# Shaping a minibinder against FliW

The surface that the binder covered on FliW, a flagellar assembly factor from Bacillaceae, was built largely from loops. It offered leucines and aromatic rings for nonpolar packing, bordered by glutamates and exposed backbone groups.

Target sequence: MQIQTKYHNMITVKESDILHFDQGVPGFLDEKQFVLVPLADTLFFVLQSIQTEALAFIVVNPFHFTKAYDFTIDENTIETLEIKKATDVQVFVIVSLKETLEDSTANLQAPIVIHTKNNKAKQYIMNSKQFKTKEKIFLAPSTSQAKEDNHACTNTKNK

Starting binder, 64 residues: NDYASEEELEKMLKVIRRKARENVPEGEAEREFKKREKELREAYKKYPAPQLMLYYQHALIMLL

In silico complex, binder last:
Amino acid sequence: MQIQTKYHNMITVKESDILHFDQGVPGFLDEKQFVLVPLADTLFFVLQSIQTEALAFIVVNPFHFTKAYDFTIDENTIETLEIKKATDVQVFVIVSLKETLEDSTANLQAPIVIHTKNNKAKQYIMNSKQFKTKEKIFLAPSTSQAKEDNHACTNTKNK
Amino acid sequence: NDYASEEELEKMLKVIRRKARENVPEGEAEREFKKREKELREAYKKYPAPQLMLYYQHALIMLL
């Protein structure tokens, strides 16, 4: 099917790529179908509403920024999404992009939980205060890191 | 981590300038471009390519 999107104009979406938020998302209870669209070879994705062009969230896998990120999924969510093991789960968090990247944050308290096989999804709100709604996403590598010394330029990156 | 080349930086800046001209009111476009250019050039001096790419994507989003 083809849909209009906030950032990518018209895209083609396979039925198997549609994420089903059967309860909607907080603030948008009638929005039950979304798709993840990669944002220009970055760590970011756009969680795009299927039905509403202007409704899209910028999201990221939090494990790229916070290795200690962990949470216990409540029983209701486990049952609703039919989660059997941790490897059934893919996690994203909504980011709030500010005027600068350094001031930009992610809501680590309300992850989006996706079952990778059945595409059922839910924005889960933690009861714990271990993680904040405005956690910084940009953690600079060592600030003393110098520019590249073009010494041995054997790298495995491909873009 | 690999660092971006000057050629890669200049290509990013050309795209940012074009997006500013297309999406920002004519009287503001040069100022918005200069703001994002400054941010990207500062990031280029400090960070390897993956972090620079995040700044590039942030600049493009801020101009949409």
């Amino acid at each position: 099917m083809q849909i209009q999107t906030k950032y990518h104009n018209m895209i083609t979406v396979k039925e198997s790529d549609i994420l089903h938020f059967d309860q909607g998302v907080p603030g948008f209870l009638d929005e039950k179908q979304f798709v993840l669209v990669p944002l220009a070879d970055t760590l970011f994705f756009v969680l795009q509403s299927i039905q509403t062009e202007a409704l899209a969230f910028i999201v990221v896998n939090p494990f790229h920024f916070t290795k200690a990120y962990d949470f216990t999924i409540d029983e209701n969510t486990i049952e609703t999404l039919e989660i059997k093991k941790a490897t059934d789960v893919q996690v994203f968090v909504i980011v709030s992009l500010k005027e600068t990247l350094e001031d930009s944050t992610a809501n680590l308290q309300a992850p989006i939980v996706i079952h990778t096989k059945n595409n059922k999804a839910k924005q889960y709100i933690m009861n714990s205060k271990q993680f904040k709604t405005k956690e910084k996403i940009f953690l600079a590598p060592s600030t003393s890191q110098a520019k590249e010394d073009n010494h041995a330029c054997t790298n495995t990156k491909n873009k | 981590n690999d660092y971006a080349s000057e050629e890669e930086l200049e290509k990013m800046l050309k795209v940012i300038r074009r997006k500013a001209r297309e999406n920002v009111p004519e009287g503001e476009a040069e100022r918005e471009f200069k703001k994002r250019e400054k941010e990207l050039r500062e990031a280029y001096k400090k960070y390897p390519a993956p972090q620079l790419m995040l700044y590039y994507q942030h600049a493009l989003i801020m101009l949409l």

Structures and outcomes alike were computed rather than measured, with the effect of each substitution inferred from the predicted interface.

The binder's third helix made most of the initial contacts, running from Q51, against target F138 and P141, through Y55 and H58, around target L101, to I61, against target L39 and L97. From helix 2, K35 and R36 formed salt bridges with target E99. Each step was made on the best design so far, called the reference, and compared with it.

## From helix 2 into helix 3

Step 1 introduced Y44D, and predicted binding was far weaker. Binder Y44, in helix 2, had no lasting contact with FliW, and the variant could not be placed reliably, so contacts did not explain the loss. Trading a large ring for a short, charged side chain that is poor at forming helices may have unsettled the binder's own fold.

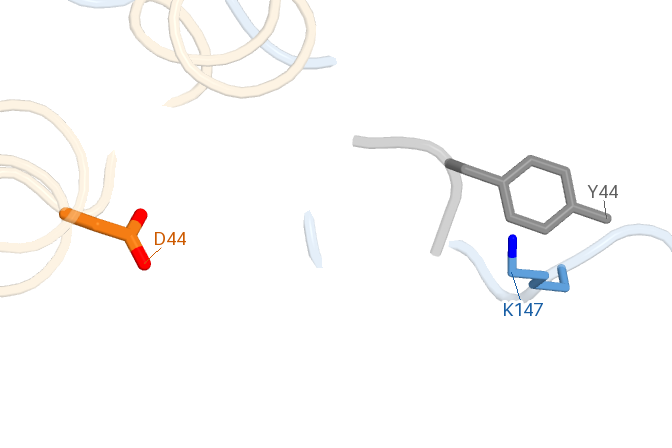
Y44D is laid onto the earlier pose near target K147, with the old side chain gray, the new one orange and the target blue. The close-ups each come from a single predicted structure, whose polar contacts are dashed; the text counts only contacts that most of the models share.

Step 2 combined P48V with L54I and ranked far worse. Binder P48, in the loop before helix 3, had only grazed target P141, as L54 had grazed target L101 and F138. The variant's position on FliW was uncertain. Losing proline's rigidity or adding a β-branched residue to the helix could have been responsible, but the two effects could not be separated.

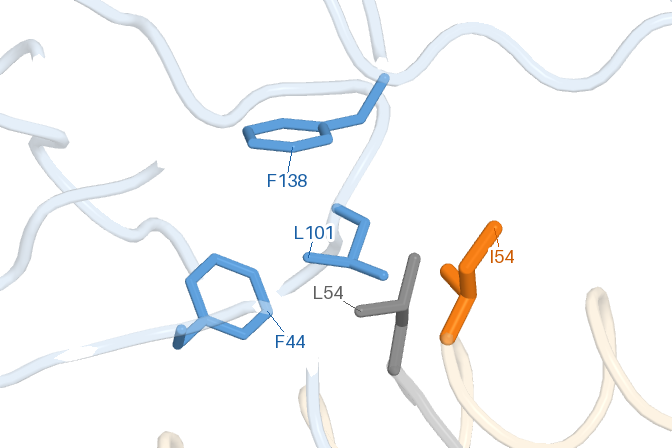
L54I is shown with target F44, L101 and F138.

Q51L, in step 3, was predicted to weaken binding. Leucine lay against target F138 and P141 just as glutamine had, so the contacts offered no clear cause. A more hydrophobic side chain brought no advantage here, despite its nonpolar neighbours.

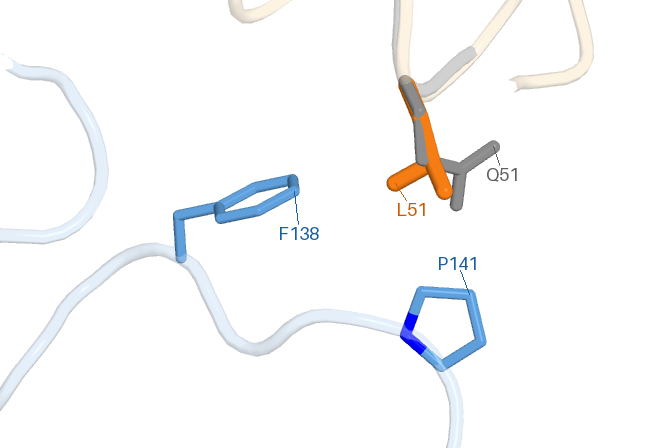
Q51L appears beside target F138 and P141, with the old binder laid onto the new pose.

## The binder's amino terminus

In step 4, Y3H was predicted to be harmless, ranking about level with the reference, and was not kept. The loop tyrosine had brushed target A146, whereas histidine found no regular partner. The binder shifted, gaining a K19 salt bridge and L60 packing with target D41, plus a Q57 hydrogen bond to the backbone of target L43, without any net benefit.

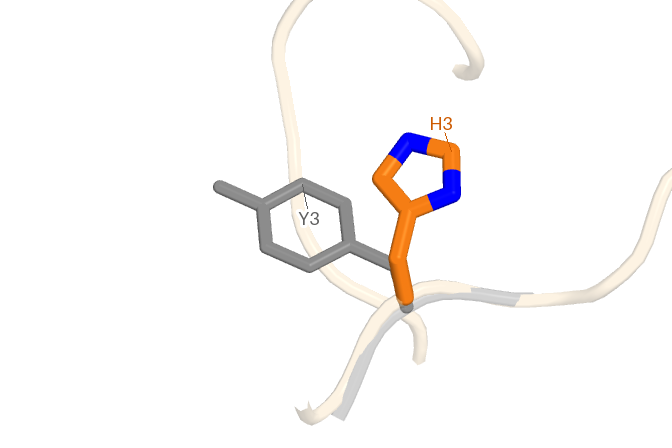
Y3H is shown with the old binder laid onto the new pose and no target residue near enough to draw.

## Helix 3 and its neighbours

Step 5 paired E39F with H58L, and the pair was predicted to be very damaging. Binder E39, in helix 2, had only skimmed target E99 and T100. H58 had nestled against target E99, T100 and L101 while hydrogen bonding to the backbone of K98. No dependable arrangement emerged for the variant. Leucine's side chain cannot form a hydrogen bond, which made H58L a plausible cause, though this step did not isolate it.

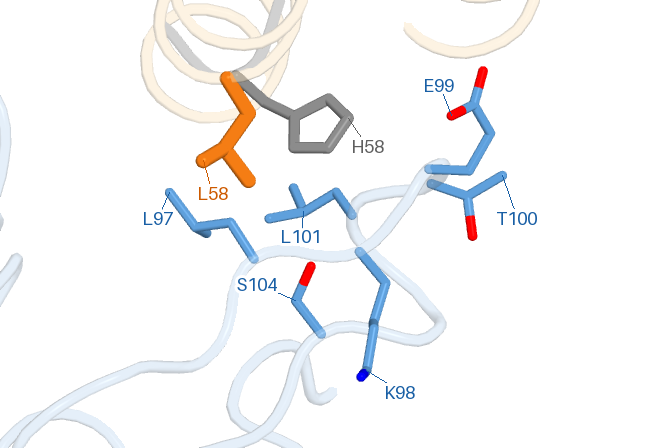
H58L is laid onto the earlier pose among target L97 to L101 and S104.

With L54Y in step 6, predicted binding was weaker. Leucine's light touch on target L101 and F138 gave way to tyrosine packing against target F65, and the binder moved. Its Q57 gained contacts with target L43 and F44, but Y47 lost target F138, and Q51 lost both F138 and P141. The larger ring seemed to win its contact at the expense of packing nearby.

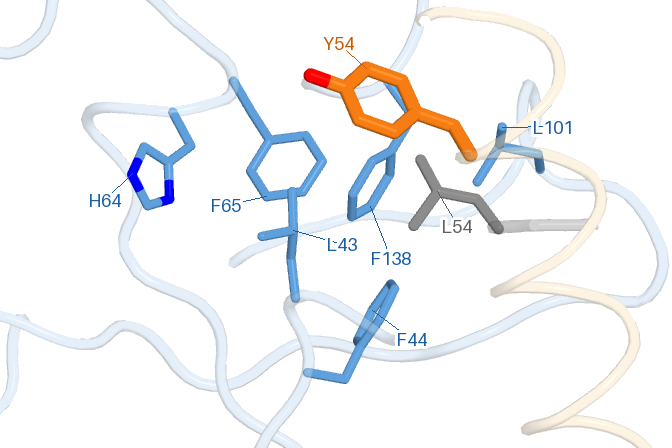
L54Y is shown among target residues including F44, F65, L101 and F138.

Step 7, Y55N with Q57V, ranked far worse. Binder Y55 had lain across target L101, E102 and F138 and hydrogen bonded to E102, while Q57 had rested on target T42. The new complex was too uncertain to interpret. Both replacements were shorter and may have failed to reach these partners, but neither could be blamed alone.

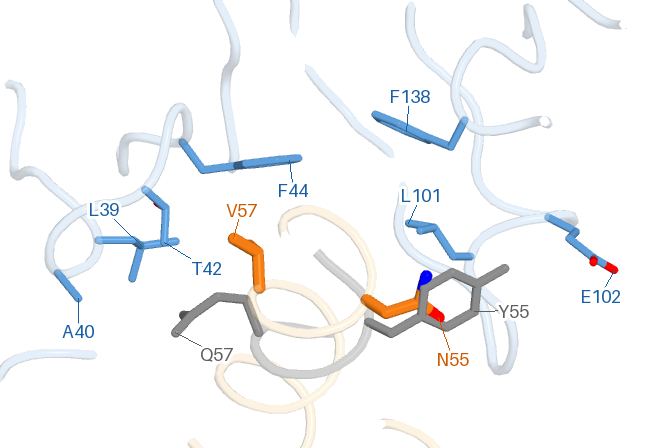
Q57V and Y55N appear with target residues including T42, F44, L101, E102 and F138.

H58Q, made alone in step 8, was predicted to weaken binding greatly. Histidine's fit against target K98 to L101 was replaced by no well-defined placement of the binder. Glutamine can form hydrogen bonds, so polarity was apparently insufficient. Together with the leucine variant, this suggested that the site favoured a flat ring that could both pack and hydrogen bond.

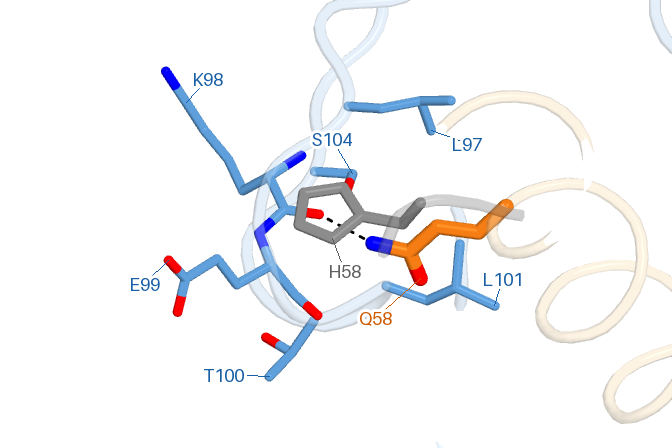
H58Q is shown beside target L97 to L101 and S104.

Step 9 made Q51I, which was predicted to be harmful. Whether isoleucine kept glutamine's contacts with target F138 and P141 was unclear, because the variant had no reliable placement. With leucine also having fallen short, position 51 appeared to prefer a polar tip to a purely hydrocarbon side chain.

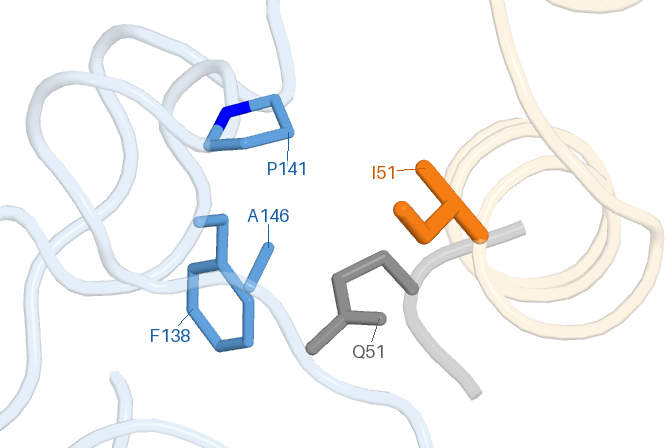
Q51I appears with target F138, P141 and A146.

Y3N and L54Y together, in step 10, ranked worse. The original residues had made only glancing contacts, Y3 with target A146 and L54 with target L101 and F138, and the variant's contacts could not be assigned. The outcome agreed with that of L54Y alone and gave no sign that Y3N compensated.

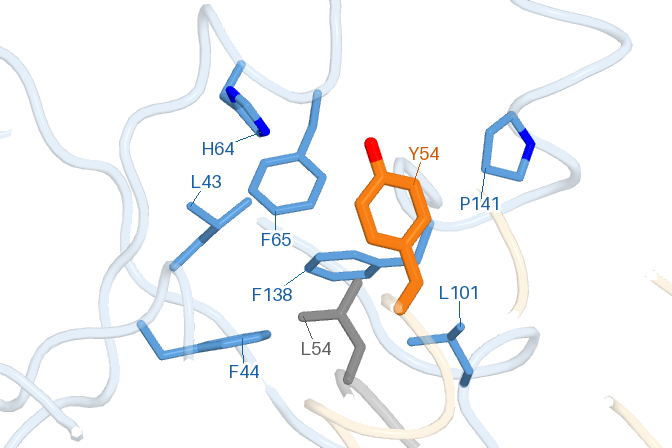
L54Y is shown with target residues including F44, F65, F138 and P141.

Predicted binding was far weaker after step 11, which joined K45R to L54P. Binder K45, in helix 2, had no persistent target partner, L54 lay lightly against target L101 and F138, and the variant could not be positioned with confidence. Proline lacks the backbone hydrogen that a helix needs, so distortion of helix 3 was a likely reason, although K45R was never tested separately.

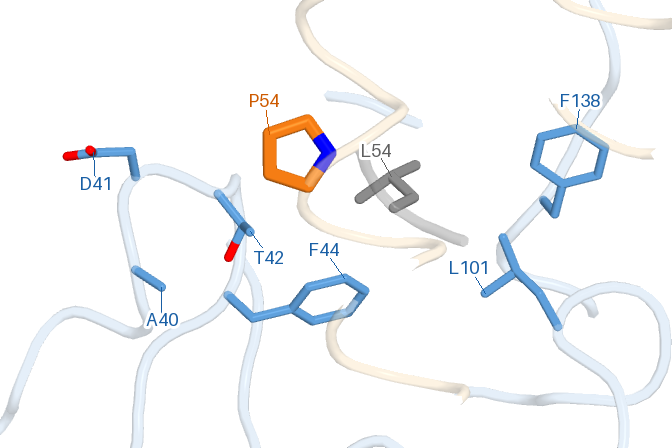
L54P is laid onto the earlier pose near target residues including T42, F44, L101 and F138.

Step 12 introduced P50K, which was predicted to strengthen binding and gave a new reference in place of the starting design. Neither proline nor lysine, at the beginning of helix 3, held a steady contact with FliW. The binder shifted, however, and Q57 gained packing against target F44 and a hydrogen bond to the backbone of L43. The benefit was probably indirect, and these contacts could not wholly explain it, since they had also appeared with L54Y.

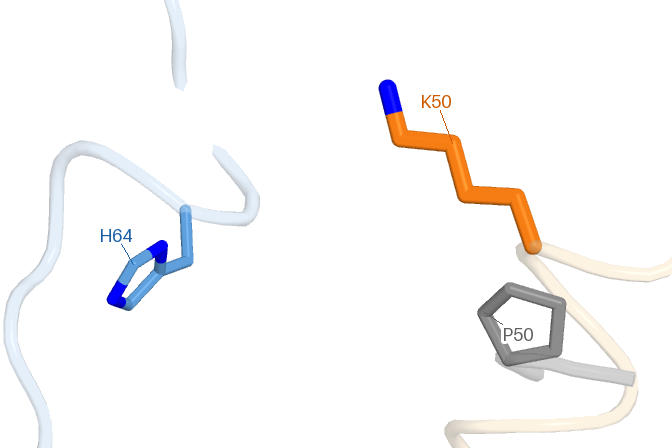
P50K is shown near target H64.

## Helices 2 and 3 around target E99

E39F, alone in step 13, ranked better and was carried forward with P50K. Glutamate had just reached target E99, whereas phenylalanine settled against target T100. Removing a negative charge near another and adding nonpolar packing could both have helped. As the binder shifted, Y47 and Q51 gave up packing on target F138, and Q51 left P141, instead meeting A140 and hydrogen bonding to the F138 backbone. The result also pointed to H58L as the problem in step 5, although the reference had changed since then.

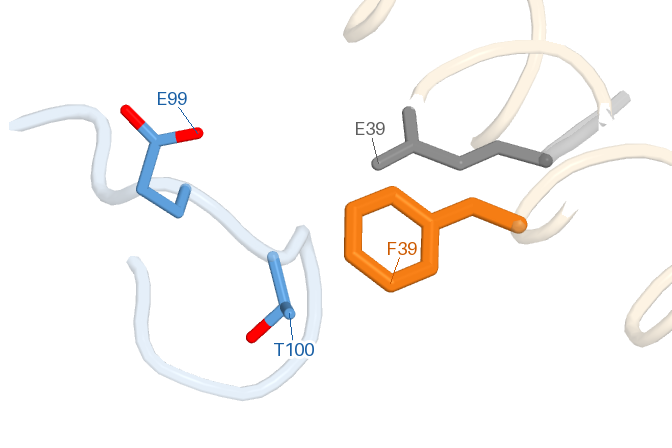
E39F appears beside target E99 and T100.

Step 14 combined F39S with Q57M and was predicted to be damaging. Serine lost the ring's contact with target T100. Methionine lay against target T42, L43 and F44 but lacked glutamine's hydrogen bond to the L43 backbone, and binder M62 also parted from target E99. Either substitution could have accounted for the decline.

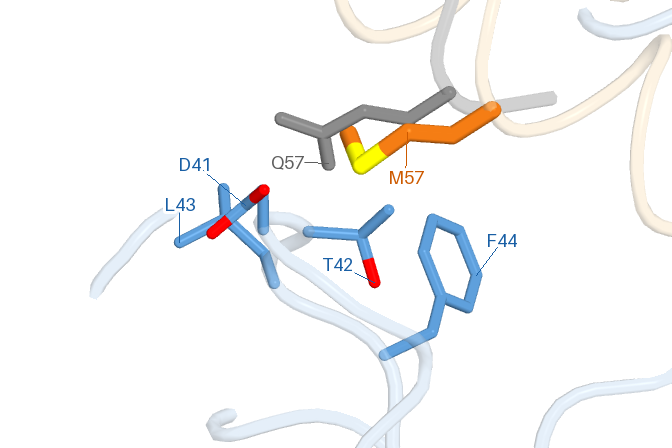
Q57M is shown with target D41, T42, L43 and F44.

K35R, in step 15, was predicted to be tolerated, with essentially no change in rank, and the reference kept its lysine. Both side chains formed a salt bridge from helix 2 to target E99, suggesting that the positive charge mattered more than the group carrying it.

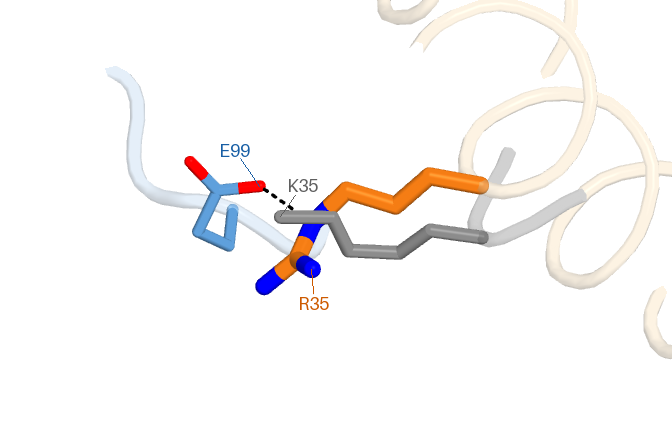
K35R appears next to target E99.

Step 16 brought E32A and Y55H together, and predicted binding was stronger, so both were kept. Binder E32, in helix 2, had placed a negative charge close to target E99, and alanine removed that charge without making a contact of its own. H55 retained packing against target L101 but gave up tyrosine's contacts with E102, which now formed a hydrogen bond with binder Y47. Relief of repulsion and this exchange of partners were both plausible contributors, and neither substitution could take sole credit.

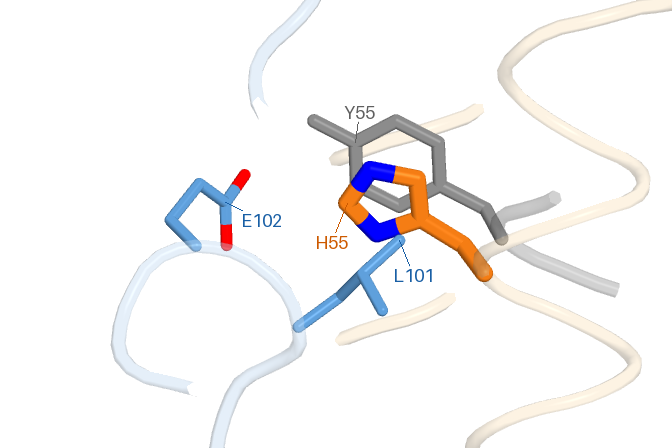
Y55H is shown with target L101 and E102.

## The whole interface

The best design came from step 16 and carried E32A, E39F, P50K and Y55H. It ranked far better than the start, and its interface was predicted with confidence.

Final binder: NDYASEEELEKMLKVIRRKARENVPEGEAERAFKKREKFLREAYKKYPAKQLMLHYQHALIMLL

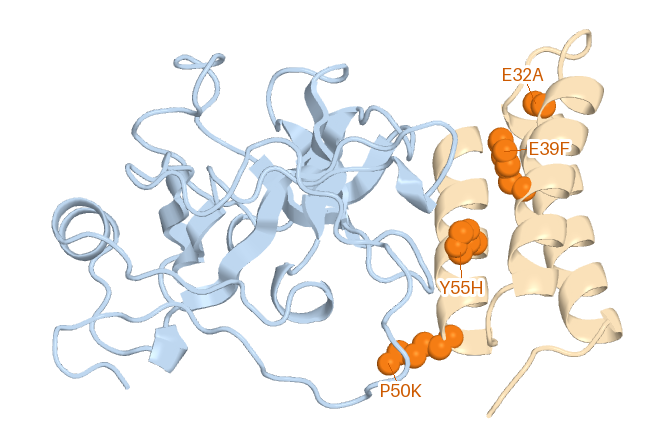
The whole final complex is shown with the target pale blue, the binder pale orange and the side chains that differ from the start as orange spheres.

The predictions favoured a third helix that mixed nonpolar packing with hydrogen bonds to FliW's backbone. Histidine at binder position 58 packed among target L97, T100 and L101 and bonded to the backbone of K98, while glutamines at 51 and 57 reached the backbones of target F138 and L43. Leucine suited position 54, beside target F65, and a ring at 55 covered target L101. Binder I61, M62 and L64 extended the packing over target Y7, L39, F44 and L97 to E99, although they were never varied.

Around target E99, the predictions favoured positive charge, with lysine or arginine at binder position 35 alongside the unchanged R36. The best design also had an uncharged residue at 32, phenylalanine at 39 against target T100, tyrosine at 47 bonded to target E102, and lysine rather than proline at 50. The modelled outcomes argued against acidic side chains near target E99, hydrophobic replacements for the residues that bonded to the target's backbone, tyrosine or probably proline at 54, and aspartate in place of Y44, a residue that mattered even without a steady contact with FliW.